# Fitting a helical minibinder to a peptidylprolyl isomerase pocket

This site posed a mixed chemical problem: an aromatic pocket lay beside an aspartate, surrounded by hydrophobic loop residues, exposed backbone groups and basic side chains. A binder had to cover the greasy surface while accommodating its polar neighbors. The target was a peptidylprolyl isomerase from Ochrophyta, and the binder had 65 residues.

Target sequence: MRLRAHSQFFISVLPQSKILILSKHTRTGSKPSPGSNVKAHYTGWLDSFNSDKKFDSSYDRSKPFTFRVGTGQVIKGWDECVLDMKVGEKRQVVIPSNLGYGERGAGGIIPGGATLYFEMELLAIA

Starting binder: DREKEIEEVIELIENNGDDMAEAYKTYYRYLKNGASEEKILRIQQTIAHLAVPFENRLKQLKALL

Folding the sequences together gives this model.
């Protein structure tokens, strides 16, 4: 299902998942192929975008996160989101728990069933 | 080819470990300095989030060896 909001944002759902894309700053760069190493910045929240209660941010470490996209190194929602992004693109995505940490959660600290709110920026395909 | 894949996964594990080490240094500093419960929870969540790709990469490496 694809939804459009106001002119600065649009809401869409990725074809194979129910990841909501609430905003993006589109670019003309290429999308990564599965198996590519990518560099991305992110900020994650458990409650809402831009809240005081982010749980992690690569910006706070001043270091992009590098991973091999589409290979299961990261949560499925990240793999699906980043495979649909172009280099230079920044998105706000809402990842349902089945594409995140599931009913188990993570480390006893991220609760099971959690919906994840991520702002993702794809910096490079390495 | 398999050897290149192994080397790449090891490098990714090393990078992930550097991030986790930095997060643990922050966590230790927070405990030592009596940081708020909110800061403690957030750094623990950071560590939990970083541990997931670390564990997945270890599994991938073991399957390649």

All structures and binding effects here came from computation, not measurement. Each candidate was built on, and compared with, the best design so far, called the reference.

## The pocket and its outskirts

The first candidate combined T46S and H49F in binder helix 2. Thr46 had hydrogen-bonded to target Asp56 and the Phe55 backbone. His49 had packed against target Tyr42, Phe55, Asp56, Trp78 and Phe118 and hydrogen-bonded to Tyr101. Here the pair raised predicted binding greatly and became the reference. Ser46 kept the Asp56 bond, while Phe49 kept the aromatic packing but lost Asp56 and Tyr101. A nonpolar ring probably suited this pocket better, although neither substitution was tested alone.

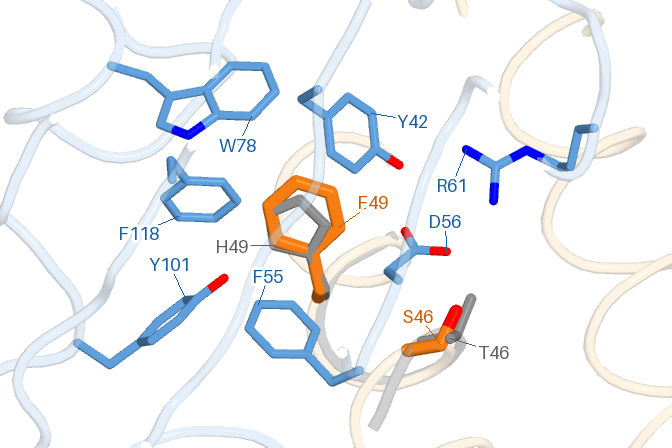
H49F and T46S, with old side chains gray, new ones orange, and target residues including Tyr42, Phe55, Asp56 and Trp78 blue. Only one of the repeated predictions is pictured each time, with dashes for its possible hydrogen bonds; the text goes by what most predictions agree on, which may be fewer bonds.

N16A changed a helix 1 asparagine that had no steady target contact. Honestly, the mutant looked like a big step backward in the prediction. Ala16 made no steady contact either. Binder Asp19 stopped packing on target Arg61 and Lys63, while binder Arg57 gained target Phe67. Asn16 may have supported the local structure, but the contacts did not explain so large a loss.

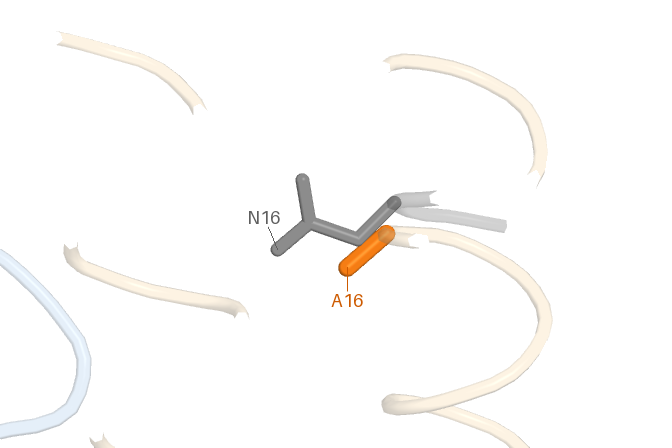
N16A, with no target residue close enough to draw.

Q60F replaced a helix 2 glutamine that hydrogen-bonded to target Gln73 and the Thr71 backbone. Predicted affinity declined from the reference. Phe60 only grazed target Arg68, so the ring had apparently given up polar bonds without finding useful packing.

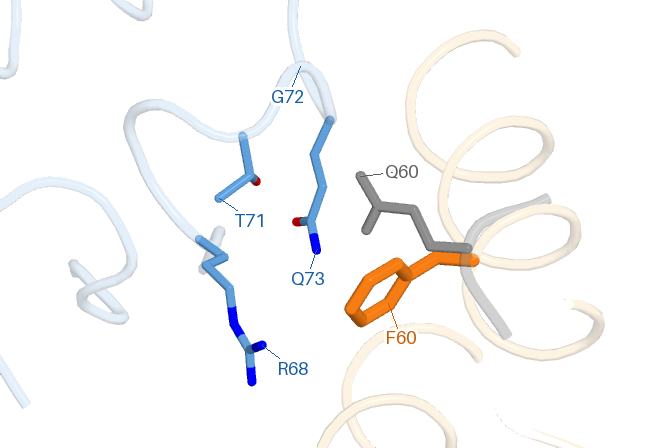
Q60F near target Arg68, Thr71, Gly72 and Gln73.

## The pocket walls and neighboring charges

Q44V and L50N came together in helix 2. Gln44 had rested on target Ile109, and Leu50 had brushed target Tyr42, Asp56, Arg61 and Phe65. The computed binding call was a large loss. No reliable bound arrangement emerged to interpret. Valine is a poor helix former and asparagine a poor replacement for a hydrophobic residue, so either might have contributed.

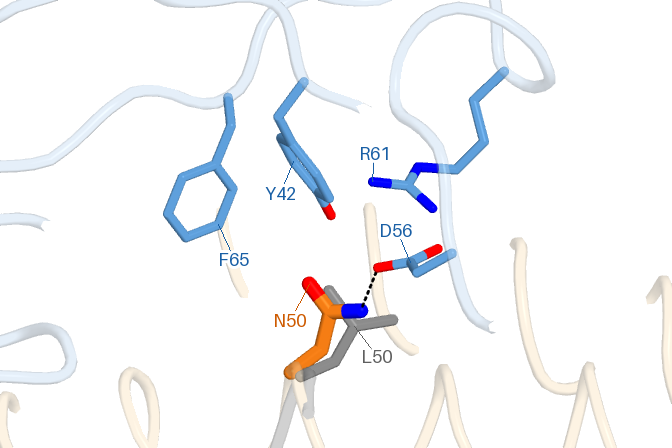
The L50N site with target Tyr42, Asp56, Arg61 and Phe65.

The next candidate paired L12S with Q45M. In helix 1, Leu12 had packed on target Thr66. In helix 2, Gln45 had lain against target Phe55, Ile109 and Ile110 and hydrogen-bonded to the Ile109 backbone. The variant showed much poorer predicted binding, and its placement was too uncertain to assign contacts. Serine offers little hydrophobic surface and methionine cannot replace that hydrogen bond, but their effects could not be separated.

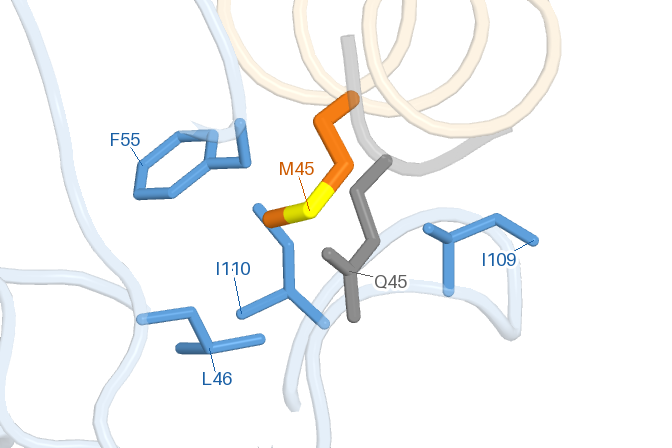
The Q45M site with target Leu46, Phe55, Ile109 and Ile110.

A23S added a hydroxyl to a helix 1 position with no steady target contact. Applied to this binder, it yielded a tighter predicted complex and became the reference. Ser23 just reached target Arg61. A small polar group may have suited that charged neighbor, though such faint contact was a thin explanation.

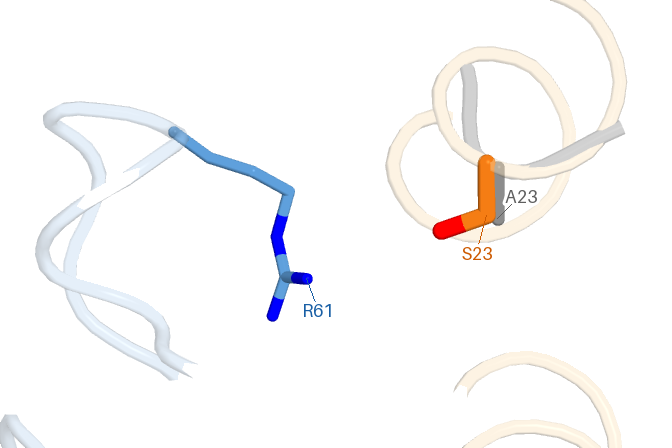
A23S beside target Arg61.

## Helix 1 along the Arg68 strand

E5D and E8F altered binder glutamates that each formed a salt bridge with target Arg68. Here the substitutions lowered predicted binding sharply. Asp5 kept its bridge, while Phe8 packed on target Asn37 instead. Losing the position 8 bridge was a possible cause, but so were the bulky ring and the shorter acid at position 5.

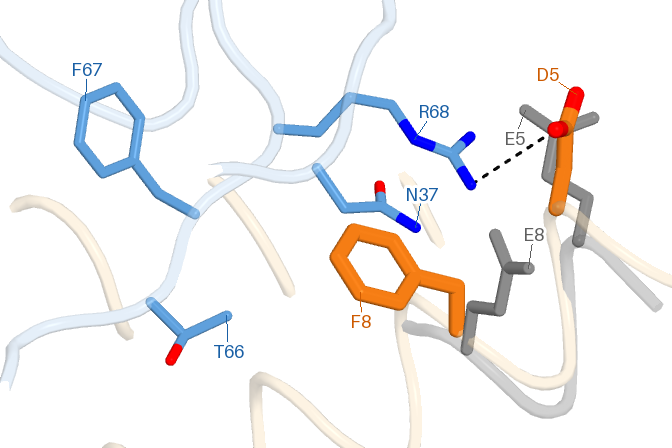
E8F and E5D near target Asn37, Thr66, Phe67 and Arg68.

E8M and V9M replaced the same bridging Glu8 and the adjacent binder valine, which grazed target Arg68. Honestly, this mutant looked like a wash in the prediction, and the reference stayed. Met8 packed on target Asn37, and Met9 brushed target Gln73. The Glu8 bridge therefore seemed dispensable, at least with these methionines, and its loss alone was unlikely to explain the previous result.

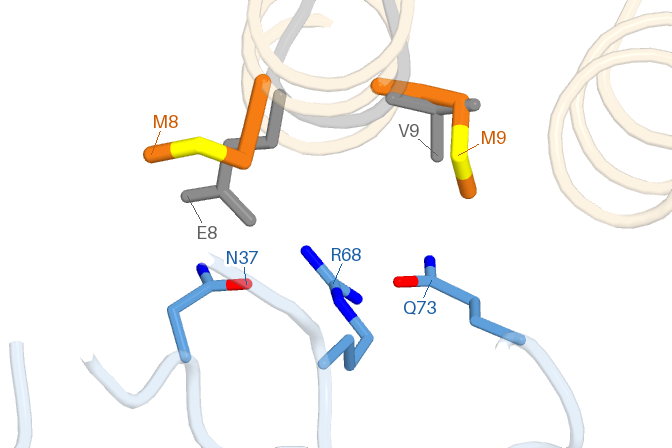
E8M and V9M near target Asn37, Arg68 and Gln73.

## Around Asp56 and the basic rim

L50E put an acid in place of the binder leucine that lightly touched target Tyr42, Asp56, Arg61 and Phe65. Predicted affinity fell far below the reference, with no dependable binding geometry. Because this substitution came alone, it showed that position 50 mattered despite its faint contacts. A partly buried carboxylate near target Asp56 would plausibly be costly, as would disturbing the binder's own packing.

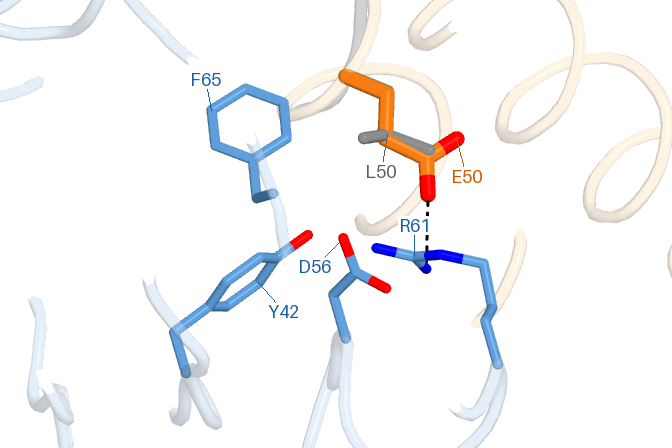
The L50E site with target Tyr42, Asp56, Arg61 and Phe65.

S23E and E38Y changed one residue on each binder helix. Ser23 had grazed target Arg61, while Glu38 had packed on target Lys53 near the like-charged Asp52. The computed binding call was a loss. Glu23 formed a salt bridge with Arg61 but also approached target Asp56, and Tyr38 still packed on Lys53. Binder Arg42 lost its packing on Lys53, and binder Gln45 lost target Phe55. Repulsion and loosened packing may have outweighed the new bridge.

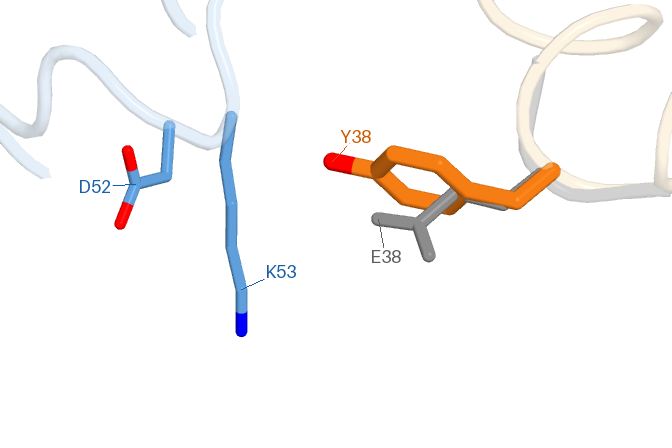
E38Y beside target Asp52 and Lys53.

D18E and R57M followed. In helix 1, Asp18 had barely reached target Lys63. In helix 2, Arg57 had packed on target Phe67 and Gln73 and hydrogen-bonded to Gln73 and the Thr66 backbone. The variant showed better predicted binding and became the reference. Glu18 formed a salt bridge with Lys63, and Met57 kept the packing without the hydrogen bonds. Binder Leu12, Leu50 and Gln60 gained packing on target Phe67, Phe65 and Gln73, respectively. The longer acid, a snugger nonpolar patch, or both could have been responsible.

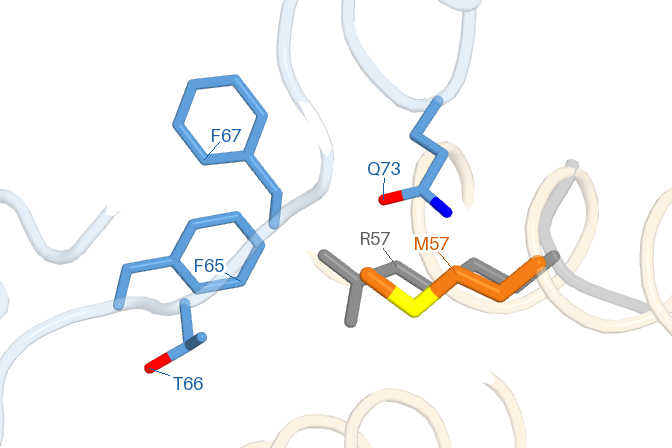
R57M among target Phe65, Thr66, Phe67 and Gln73.

## The loops flanking the pocket

L50D and N56S both lay in helix 2. Leu50 now packed on target Phe65, while Asn56 packed on target Gln73 and hydrogen-bonded to the Gly72 and Gln73 backbone. Together they yielded a far looser predicted binder. Asp50 sat near target Asp56, and Ser56 lost the Gln73 bond. Every polar replacement tried for Leu50, charged or neutral, had appeared in a badly failing prediction, suggesting a need for hydrophobic bulk, though only L50E was isolated.

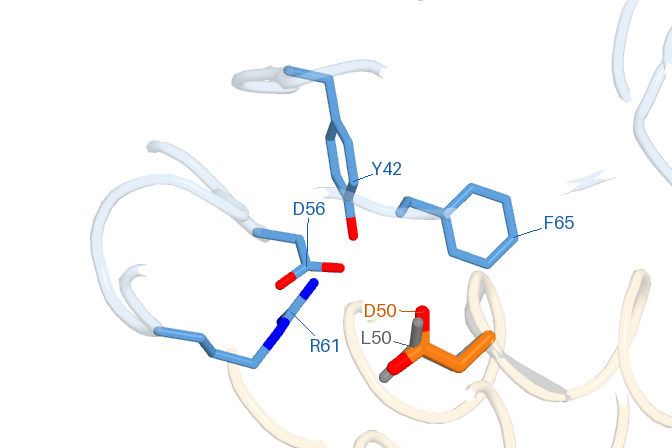
L50D near target Tyr42, Asp56, Arg61 and Phe65.

E18I and A48I replaced the binder glutamate bridging to target Lys63 and the helix 2 alanine resting on target Ala106 and Ile110. Here the pair kept predicted binding steady and was not carried forward. Ile18 only grazed Lys63. Ile48 added contact with target Ile109, but binder Leu41 lost Ile109 and binder Gln45 lost Ile110. The extra bulk seemed to redistribute packing, and the lost bridge was either minor or compensated.

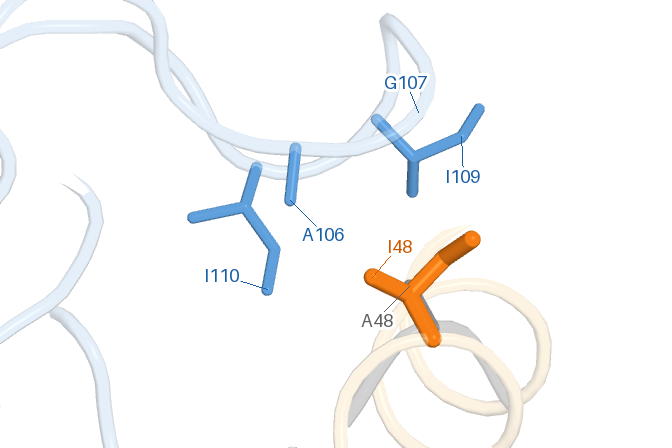
A48I against target Ala106, Gly107, Ile109 and Ile110.

L41A and N56A trimmed the helix 2 leucine on target Ile109 and the asparagine bonded to the target's Gly72 and Gln73 backbone. Honestly, the modelled mutant looked like a step backward. Ala41 scarcely touched Ile109, and Ala56 packed on Gln73 without hydrogen bonds. Binder Gln45 also lost its Ile109 backbone bond. A weaker hold on either loop could have explained the decline.

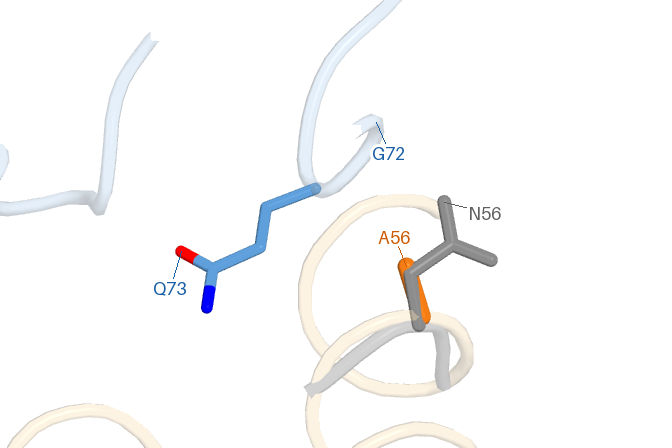
N56A beside target Gly72 and Gln73.

## Helix 1 against the strand and rim

L12V and E18P changed the binder leucine on target Thr66 and Phe67 and the glutamate paired with target Lys63. Predicted affinity declined from the reference. Val12 kept both contacts, Pro18 lost the bridge, and binder Glu8 and Glu11 gained hydrogen bonds to target Asn37. Since the Ile18 candidate had tolerated losing that bridge, proline's backbone constraints or valine's smaller size seemed likelier causes.

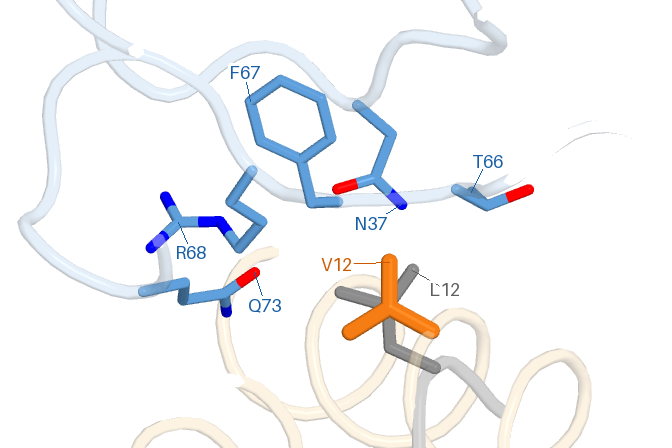
L12V near target Asn37, Thr66, Phe67, Arg68 and Gln73.

V9I and S23A altered binder residues that grazed target Arg68 and Arg61, respectively. The computed binding call was no change, so the reference stayed. Ile9 packed on Arg68, while Ala23 made no steady contact. The added packing may have offset reversing A23S, or the serine may have mattered less in this background.

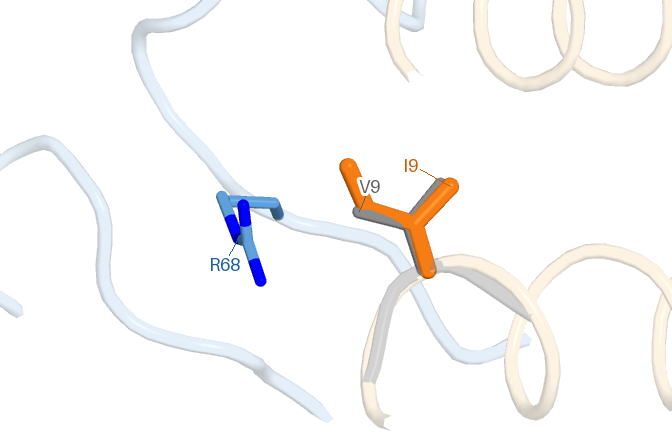
V9I beside target Arg68.

## What the site asked of a binder

The best design carried D18E, A23S, T46S, H49F and R57M. Its predicted binding was far better than the start's, with a confidently modelled interface.

Final binder: DREKEIEEVIELIENNGEDMAESYKTYYRYLKNGASEEKILRIQQSIAFLAVPFENMLKQLKALL

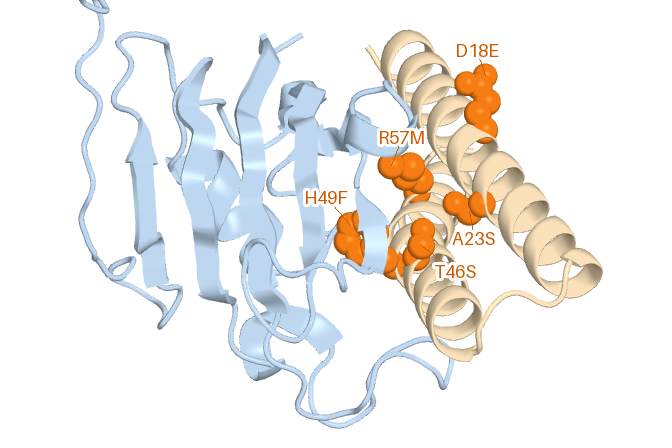
The final complex, with the target pale blue, the binder pale orange, and side chains differing from the start shown as orange spheres.

The predictions favored a nonpolar ring at binder position 49 in the aromatic pocket, together with a small hydroxyl at 46 facing target Asp56. They also favored hydrophobic side chains at binder positions 12, 50 and 57 over target Phe65 and Phe67, and at 41 against target Ile109. The binder amides Gln45, Asn56 and Gln60 appeared worth keeping for their bonds to loop backbone, with the evidence cleanest for Gln60. So did binder Asn16, for less obvious reasons.

At the rim, the predictions favored serine at binder position 23 and accommodated acids facing target Lys63 and Arg68, though individual salt bridges seemed negotiable. They argued against polar residues at binder position 50, new acids near target Asp56, proline at binder position 18, and trading loop hydrogen bonds for hydrophobic groups with little to pack against.